This site poses a problem of mixed chemistry. The target offers a short loop with a few greasy side chains and a proline, flanked by helices that carry acids and bases almost side by side. A binder has to cover the greasy patch while placing each charge near its opposite, and on a surface like this an opposite charge often has a like charge for a neighbour.

The target is a HTH merR-type domain-containing protein from Chloroflexota, and the sequence used may be one domain of it.

Target sequence: MPIRINGSIYYRTAEAARIAGVSRSTLLRWVEKGIIEDTPRRDRRGWRLFTEEAVKEIKREASTVEESEQCGRVSGRQ

The binder is an antibody Fv, a heavy and a light variable domain. The starting design is the first incumbent, meaning the best design so far, against which each variant is compared.

Starting design: VH: QVQLVQSGAEVKKPGSSVKVSCKASGGSFNDYSIIWVRQAPGQGLEWMGRIIPISGNTNYAQKFQGRVTITADKSTTTAYMELSSLRSEDTAVYYCARTDPRKFKEGYPDWGQGTLVTVSS VL: DIQMTQSPSTLSASVGDRVTITCRASQSIDEYLAWYQQKPGKAPKLLIYKASNLQSGVPSRFSGSGSGTEFTLTISSLQPDDFATYYCQQLFLSPKTFGQGTKLEIK

Predicted structure:
């Protein structure tokens, strides 16, 4: 479920991953490895909140991985 | 010690493009992002965009979307910023800077020396 | 985009003065603010990160404070070397916008 803060929409990790077409664990790994820039905003429980712009970035990375998988790669989900 | 060395000054005509290079030495190129910031004469600093070289992932300020292309060549540890459809208001010093994308909150400790791009007819 | 507004735009002060430069964000950026010093013809130099942390090699007369939308850079005793332009930058959301700058002139 999206969260609105000052009129802007944010997504928790699982929802951001779902919208971008990747697993939650893949998105967290990308953040840990520096493939996707970490987000500064947290909710009151300490969970990451991603912006719409961040989700677009994640989608672009997911598309790049899908293109690589067309060359005979085995797994496309993580 | 990390150093960012930029290409030399350029004079361009309106409507043309410019490609500025930023060569990083020291440290691992794959461990950081490269940011481009410009400064028009007598004006402030303007964030343009950044690239994360390990993934090729880019983010551009909306103002430059469609005119700027930031790329990186991991084999030469060099990032590039290309700005197209140049106008006189694009006359500026263009800086590259570096930060760790996992620690982006810590600002930009390393900067190139700047590249003056002059756009005049 | 998050707008960063500095005040004053120009500040005249004497050696030995205590000076304060302020930076306001158009929305909360928590503590993700950096301060830079820039001298003519040179790249910006990072002074303060995460609002209040002094970057290595920066003199202790520089300090930063604030969170949310209001931030300050303080120079406790102004030195001749501190004549420069100062910029704040928010690191909260891309584009990572800068304030318009504060030119510190020695009077």
């Amino acid at each position: 479920m999206p969260i609105r803060i000052n009129g802007s929409i944010y997504y928790r990790t699982a929802e951001a991953a779902r919208i971008a077409g990747v697993s939650r664990s893949t998105l967290l790994r990308w953040v840990e490895k520096g493939i996707i820039e970490d987000t500064p905003r947290r909710d009151r429980r300490g969970w990451r909140l991603f912006t719409e712009e961040a989700v677009k970035e994640i989608k672009r990375e997911a598309s790049t991985v899908e293109e690589s998988e067309q060359c005979g790669r085995v797994s496309g989900r993580q | 010690q990390v150093q960012l060395v930029q290409s030399g000054a350029e004079v361009k005509k309106p409507g043309s493009s410019v490609k500025v290079s930023c060569k990083a030495s020291g440290g691992s190129f794959n461990d950081y992002s490269i940011i481009w910031v410009r400064q028009a004469p007598g004006q402030g600093l303007e964030w343009m965009g950044r690239i994360i070289p390990i993934s090729g992932n880019t983010n551009y300020a909306q103002k430059f979307q469609g005119r700027v292309t930031i790329t990186a060549d991991k084999s030469t540890t060099t990032a590039y910023m290309e700005l197209s459809s140049l106008r006189s208001e694009d006359t500026a010093v263009y800086y590259c800077a570096r930060t760790d994308p996992r620690k982006f909150k810590e600002g930009y400790p390393d900067w190139g020396q700047g590249t003056l791009v002059t756009v005049s007819s | 985009d998050i707008q960063m507004t500095q005040s004053p735009s120009t500040l005249s002060a004497s050696v030995g003065d205590r000076v304060t430069i302020t930076c306001r964000a158009s929305q909360s950026i928590d503590e993700y603010l950096a301060w830079y010093q820039q001298k003519p013809g040179k790249a910006p130099k990072l002074l303060i990160y995460k609002a209040s942390n002094l970057q290595s090699g920066v003199p202790s007369r520089f300090s930063g404070s604030g969170s949310g939308t209001e931030f300050t850079l303080t120079i406790s005793s102004l030195q001749p070397d501190d004549f420069a332009t100062y910029y704040c930058q928010q690191l909260f959301l891309s584009p990572k916008t800068f304030g318009q700058g504060t030119k510190l002139e020695i009077k």

Residues are numbered sequentially along each chain, not by an antibody scheme. Every structure and every verdict below is a computed prediction, and no experiment stands behind any of them.

In the modelled starting complex, heavy Arg50 in CDR-H2 forms a salt bridge with target Glu57, and light Lys96 in CDR-L3 forms one with target Glu37. Heavy Ile52 and Ser55, also in CDR-H2, cover target Ile35, Ile36 and Glu37. In CDR-H3, heavy Pro101 and Arg102 lie against target Gly34, with Arg102 also reaching Glu32, and heavy Phe104 spans target Glu37 to Pro40. Light Tyr32 in CDR-L1 and light Phe92 in CDR-L3 close over target Pro40, and Phe92 also meets Arg41.

## Variant 1: heavy positions 52 and 104

This variant carries two mutations, asparagine in place of heavy Ile52 in CDR-H2 and asparagine in place of heavy Phe104 in CDR-H3. Together they are predicted to impair binding, so the incumbent stays. Ile52 rests against target Ile36 and Glu37, while Phe104 covers target Glu37, Asp38, Thr39 and Pro40. With both asparagines in place, the model finds no placement it can trust. A likely reason is that two greasy side chains give way to small polar ones, though the pair cannot show which loss matters more.

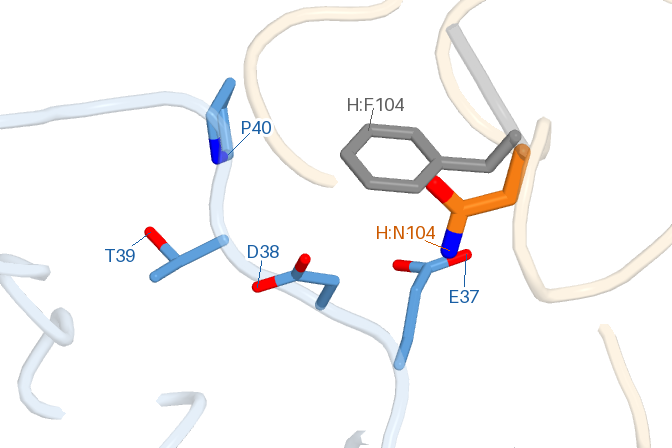
Asparagine in place of heavy Phe104, laid onto the earlier design's pose, with the old side chain gray, the new one orange, and target Glu37, Asp38, Thr39 and Pro40 blue. Dashes in these pictures mark polar contacts in a single prediction; the text follows the consensus of the predictions, so the two can differ.

## Variant 2: heavy position 55

The mutation is leucine in place of heavy Ser55, in CDR-H2. Binding is predicted to be impaired by it, and the incumbent is kept. Ser55 sits against target Ile35 and its side chain hydrogen-bonds to that residue's backbone. Leucine cannot make such a bond, which may be the cost here, even though a greasy side chain might seem welcome beside an isoleucine. The variant's own pose is too uncertain to read contacts from.

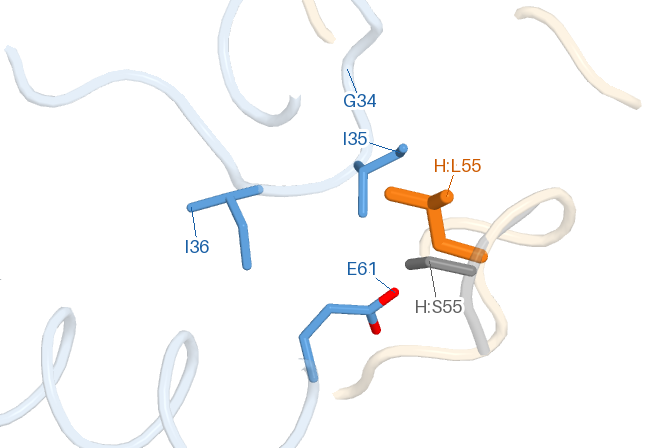
Leucine in place of heavy Ser55, laid onto the earlier design's pose, with target Gly34, Ile35, Ile36 and Glu61 drawn.

## Variant 3: heavy position 57

Here lysine stands in place of heavy Asn57, in CDR-H2. The change is predicted to impair binding relative to the incumbent, which carries on unchanged. Asn57 lies lightly against target Ile35, Ile36, Glu57, Arg60 and Glu61. Two acids in that group might suggest that a positive charge belongs here, but Arg60 is also there, and its repulsion is a plausible reason for the result. The modelled pose is not reliable enough to settle the point.

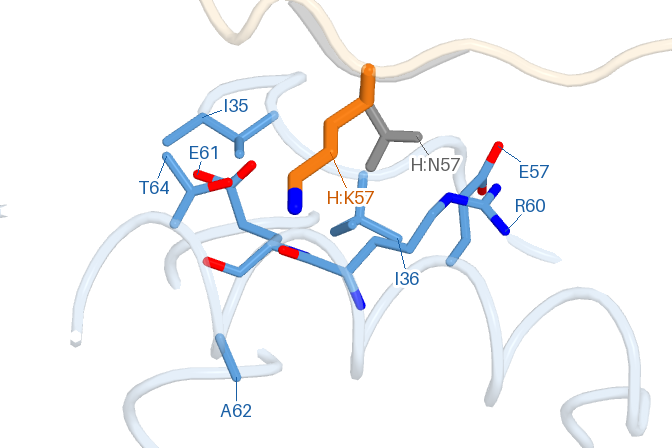
Lysine in place of heavy Asn57, laid onto the earlier design's pose, with target Ile35, Ile36, Glu57, Arg60, Glu61, Ala62 and Thr64 drawn.

## Variant 4: heavy positions 55 and 104

Two mutations come together: asparagine in place of heavy Ser55 and tyrosine in place of heavy Phe104. As a pair they are predicted to impair binding, and neither is carried forward. Ser55 holds the backbone of target Ile35, and Phe104 spans target Glu37 through Pro40. Tyrosine keeps the aromatic ring and adds a polar hydroxyl, while asparagine is polar like serine but bulkier. Both swaps look mild on paper. With no dependable pose for the variant, the contacts do not say which one does the harm.

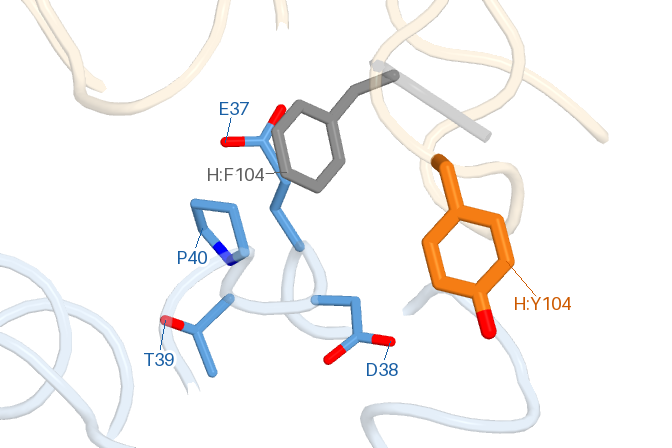
Tyrosine in place of heavy Phe104, laid onto the earlier design's pose, with target Glu37, Asp38, Thr39 and Pro40 drawn.

## Variant 5: heavy position 105

This mutation puts tyrosine in place of heavy Lys105, next to Phe104 in CDR-H3. It is predicted to improve binding by a large margin, and the variant becomes the new incumbent. Lys105 has no lasting contact with the target, whereas Tyr105 lies against target Pro40. Aromatic rings commonly pair well with proline, so the likely gain is an idle charged side chain turned into useful contact surface.

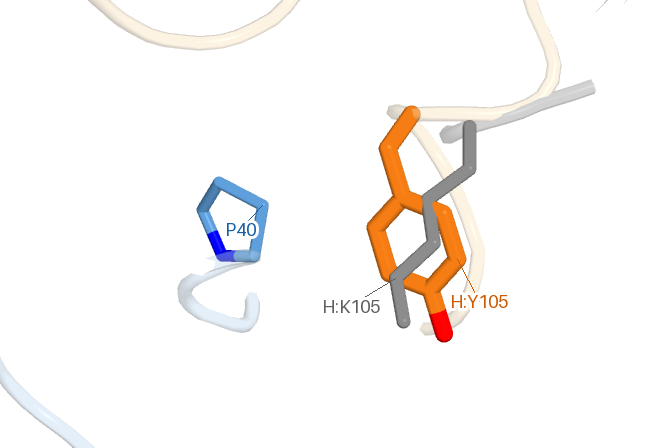
Tyrosine in place of heavy Lys105, with target Pro40 drawn.

## Variant 6: heavy position 101

Leucine takes the place of heavy Pro101, early in CDR-H3. Predicted binding is badly impaired, and the incumbent, with its Tyr105, stands. Pro101 rests on target Gly34, and its backbone hydrogen-bonds with the backbone of target Asp38. Leucine is greasy too, so loss of greasiness is not the issue. It is, however, more flexible than proline, and the loop may no longer be held in the shape that makes these contacts. That remains an inference, since the variant's pose is not trustworthy.

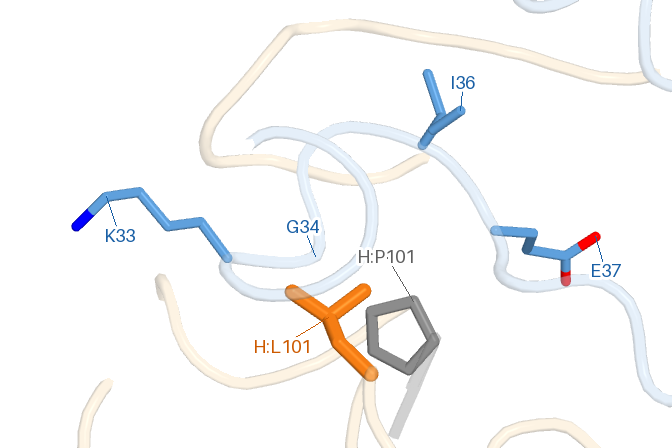
Leucine in place of heavy Pro101, with target Lys33, Gly34, Ile36 and Glu37 drawn.

## Variant 7: heavy position 54 and light position 32

The mutations are threonine in place of heavy Ile54, in CDR-H2, and arginine in place of light Tyr32, in CDR-L1. The pair is predicted to impair binding severely, and the incumbent remains. Ile54 only grazes target Gly34. Tyr32 does more, lying against target Pro40 and hydrogen-bonding to its backbone. Arginine gives up the aromatic ring and brings a positive charge towards a stretch that already holds target Arg41, which may explain much of the damage. The two changes are not separated, though, and the model offers no firm pose.

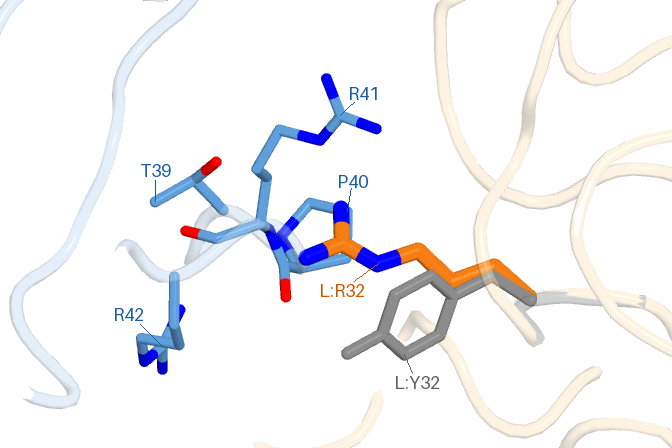
Arginine in place of light Tyr32, laid onto the earlier design's pose, with target Thr39, Pro40, Arg41 and Arg42 drawn.

## Variant 8: light position 92

Tryptophan goes in place of light Phe92, in CDR-L3. This is predicted to improve binding, and the variant is the new incumbent. Phe92 touches target Tyr10, Pro40 and Arg41. Trp92 lets go of Tyr10 but keeps the other two, and its backbone now hydrogen-bonds to Arg41. Nearby, light Asp30 loses a salt bridge with Arg41 and light Tyr32 loses its hydrogen bond to the backbone of Pro40, so the gain is not free. The larger aromatic surface over Pro40 and Arg41 probably outweighs these losses.

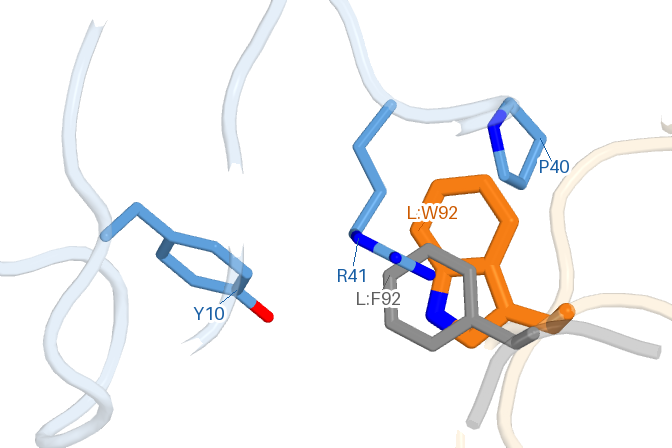
Tryptophan in place of light Phe92, with target Tyr10, Pro40 and Arg41 drawn.

## Variant 9: light position 91

Phenylalanine replaces light Leu91, the neighbour of Trp92 in CDR-L3. Predicted binding is essentially unchanged, so the incumbent is retained. Leu91 only brushes target Pro40, and Phe91 does the same. One greasy side chain for another at the edge of the contact gives little to gain or lose. Heavy Phe104 shifts slightly, meeting target Glu37 and leaving Thr39.

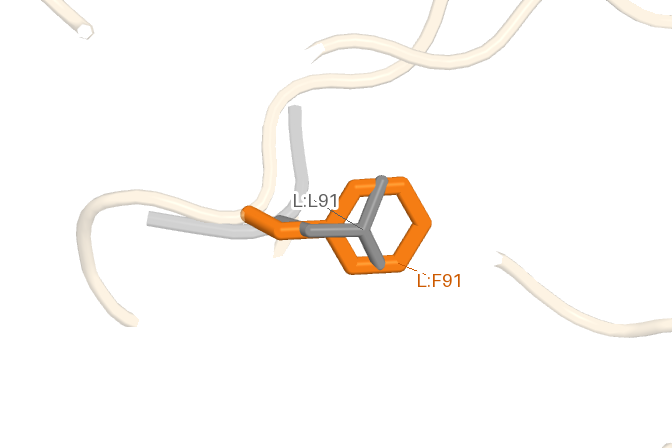
Phenylalanine in place of light Leu91, with no target residue close enough to be drawn.

## Variant 10: light position 94

The mutation is leucine in place of light Ser94, also in CDR-L3. It leaves predicted binding about level with the incumbent, which stays in place. Ser94 has no lasting contact with the target. Leu94 reaches far enough to graze target Glu37 and Glu57, but a greasy side chain has little to offer two acids, which fits the flat result.

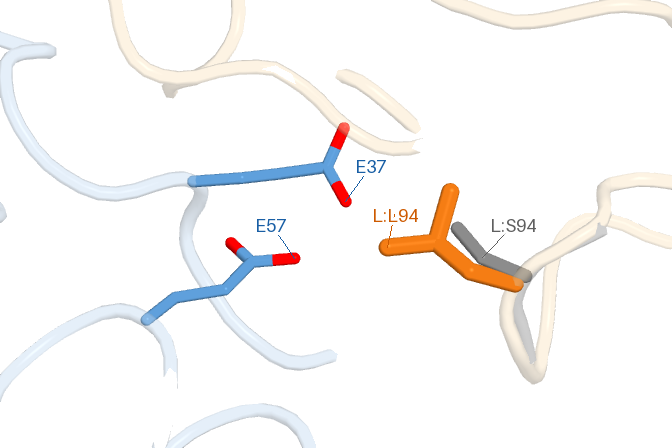
Leucine in place of light Ser94, with target Glu37 and Glu57 drawn.

## Variant 11: heavy position 104 and light position 32

This variant has isoleucine in place of heavy Phe104 and lysine in place of light Tyr32. Binding is predicted to be strongly impaired, and neither mutation is kept. Both new side chains still touch the target: Ile104 covers Glu37 to Pro40, and Lys32 rests on Pro40 and hydrogen-bonds to its backbone. Elsewhere, however, light Lys96 loses its salt bridge with target Glu37, and the backbone of Trp92 loses its bond to Arg41. Each mutation removes an aromatic ring from the area around Pro40, which may be the shared weakness.

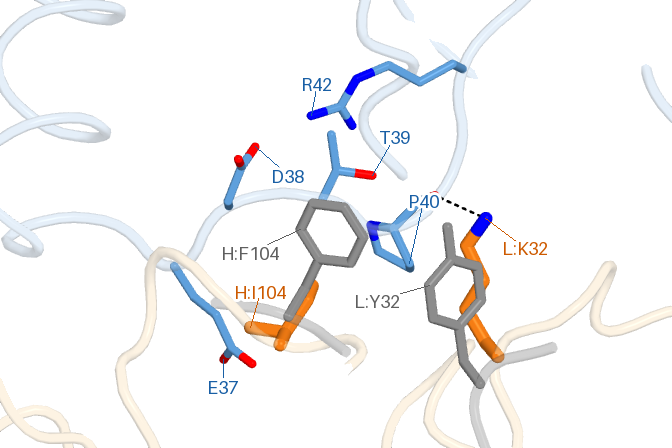
Isoleucine in place of heavy Phe104 and lysine in place of light Tyr32, with target Glu37, Asp38, Thr39, Pro40 and Arg42 drawn.

## Variant 12: heavy position 57

Arginine now stands in place of heavy Asn57. The result is predicted to impair binding, and the incumbent keeps its asparagine. Judged by contacts alone, this looks attractive, because Arg57 forms a salt bridge with target Glu61, hydrogen-bonds to Thr64 and lies against Glu57 and Arg60. Yet it also brings its positive charge close to that of Arg60. As with lysine at this position, that repulsion may cost more than the acids repay. Counting new bonds is not enough to judge a mutation.

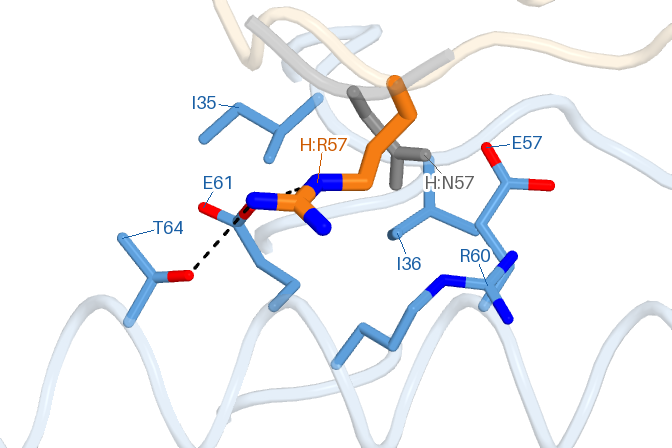
Arginine in place of heavy Asn57, with target Ile35, Ile36, Glu57, Arg60, Glu61 and Thr64 drawn.

## Variant 13: heavy positions 52 and 102

Two mutations are paired, histidine in place of heavy Ile52 and tyrosine in place of heavy Arg102. Predicted binding is heavily impaired, and the incumbent holds. Ile52 covers target Ile35, Ile36 and Glu37, while Arg102 lies along Glu32 and Gly34. The variant trades a greasy side chain for a more polar one and removes a positive charge beside an acid. Either could hurt, and without a confident pose the blame cannot be divided.

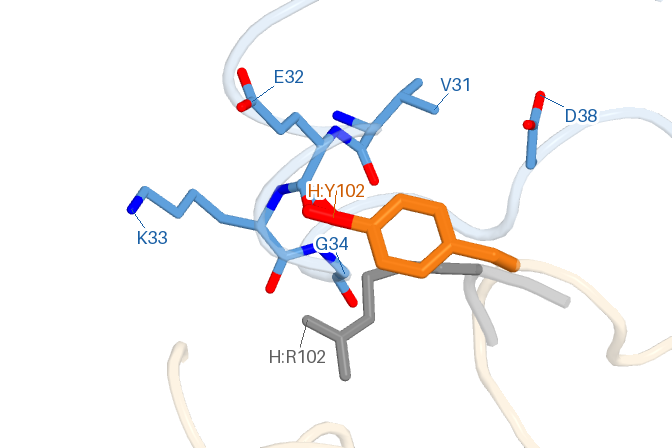
Tyrosine in place of heavy Arg102, with target Val31, Glu32, Lys33, Gly34 and Asp38 drawn.

## Variant 14: heavy position 104 and light position 93

Methionine comes in place of heavy Phe104, and tyrosine in place of light Leu93 in CDR-L3. The two are predicted to impair binding, so the incumbent is unchanged. Phe104 touches target Asp38, Thr39, Pro40 and Arg42, but Met104 meets only Glu37. Light Leu93 sits firmly against target Arg41, where Tyr93 merely skims it. Heavy Pro101 also loses its backbone bond with Asp38. Methionine is greasy but has no ring, which may be part of the trouble at 104.

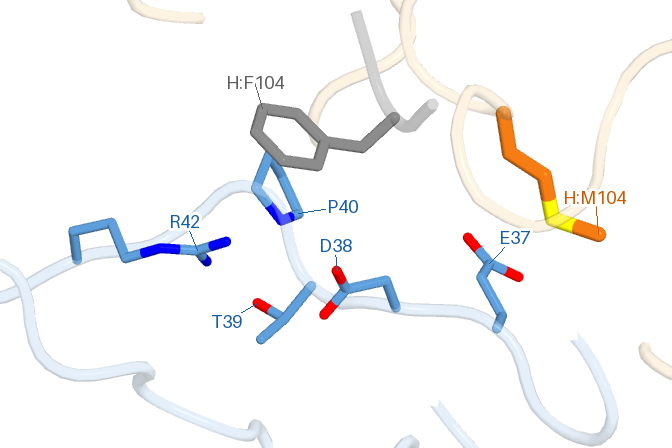
Methionine in place of heavy Phe104, with target Glu37, Asp38, Thr39, Pro40 and Arg42 drawn.

## Variant 15: heavy position 55 and light position 32

The mutations are aspartate in place of heavy Ser55 and asparagine in place of light Tyr32. Together they are predicted to impair binding by a wide margin, and the incumbent stays. Ser55 bonds to the backbone of target Ile35. Asp55 loses that bond and lies against target Glu61, negative beside negative. Asn32 scarcely reaches Pro40, which Tyr32 covers well. Repulsion at one site and a lost ring at the other are both plausible causes, and the pair does not rank them.

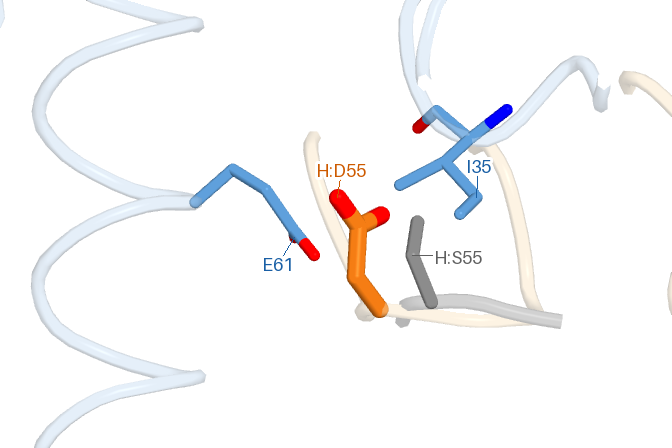
Aspartate in place of heavy Ser55, with target Ile35 and Glu61 drawn.

## Variant 16: light position 32

Proline alone takes the place of light Tyr32. It is predicted to impair binding, and the tyrosine is retained. Pro32 still rests on target Pro40, and heavy Tyr105 even gains contact there, but the backbone of Trp92 loses its hydrogen bond to Arg41. The contacts explain the result only partly. The missing aromatic ring is the likeliest cause, and it is a loss shared by every replacement tried here.

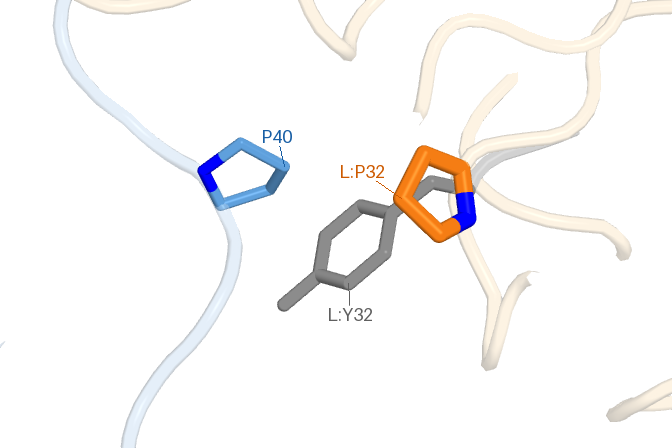
Proline in place of light Tyr32, with target Pro40 drawn.

## Variant 17: heavy position 58 and light position 96

Alanine replaces heavy Thr58, at the end of CDR-H2, and tyrosine replaces light Lys96, in CDR-L3. The pair is predicted to improve binding, and the variant becomes the incumbent. Thr58 grazes target Glu57 and Arg60, and Ala58 grazes only Arg60. Lys96 holds target Glu37 by a salt bridge, which Tyr96 replaces with a hydrogen bond. Heavy Tyr105 regains Pro40, while Ser55 loses its bond to Ile35. Tyrosine may suit a spot that offers both an acid and greasy neighbours, but the two mutations are never tested apart.

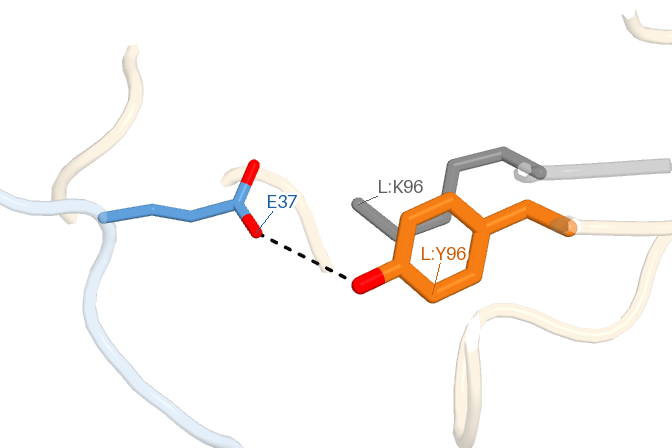
Tyrosine in place of light Lys96, with target Glu37 drawn.

## What this target wants from a binder

The last incumbent is the best design overall, and it is predicted to bind far better than the start. It carries heavy Tyr105, light Trp92, heavy Ala58 and light Tyr96.

Final design: VH: QVQLVQSGAEVKKPGSSVKVSCKASGGSFNDYSIIWVRQAPGQGLEWMGRIIPISGNANYAQKFQGRVTITADKSTTTAYMELSSLRSEDTAVYYCARTDPRKFYEGYPDWGQGTLVTVSS VL: DIQMTQSPSTLSASVGDRVTITCRASQSIDEYLAWYQQKPGKAPKLLIYKASNLQSGVPSRFSGSGSGTEFTLTISSLQPDDFATYYCQQLWLSPYTFGQGTKLEIK

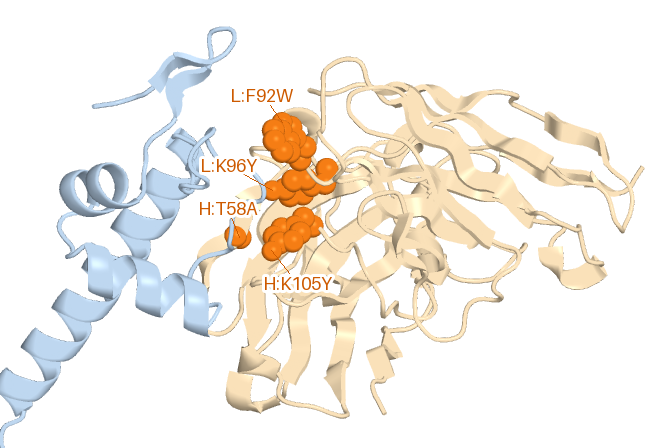
The whole final complex, with the target pale blue, the binder pale orange, and the side chains that differ from the start shown as orange spheres.

The predictions favor aromatic side chains around target Pro40. Heavy Tyr105 and light Trp92 each earn their place as single mutations. Light position 32 favors tyrosine: proline alone does worse, and arginine, lysine and asparagine do worse in company. Heavy position 104 favors phenylalanine, though every replacement there arrives with a second mutation, so that lesson is softer.

Along CDR-H2, the predictions favor a small serine at heavy 55, where leucine alone costs binding, and a neutral asparagine at heavy 57, where both lysine and arginine do, probably because of target Arg60. Heavy Ile52 seems best left greasy, again on paired evidence only. Heavy Arg50 is never varied, but in the final model it bridges target Glu37 and Glu57, which makes it a sensible residue to keep.

In CDR-H3, heavy Pro101 is best left alone, given the large predicted loss with leucine. Arginine at heavy 102 suits target Glu32, though its one replacement is tested only in a pair. At light 96, tyrosine bonding to target Glu37 looks at least compatible with strong predicted binding. Light positions 91 and 94 matter little in the changes tried.

What to avoid follows from the same pattern: positive charge near target Arg60, probably negative charge near Glu61, and the loss of aromatic rings around Pro40. A new salt bridge is worth having only if it does not bring a like charge along with it.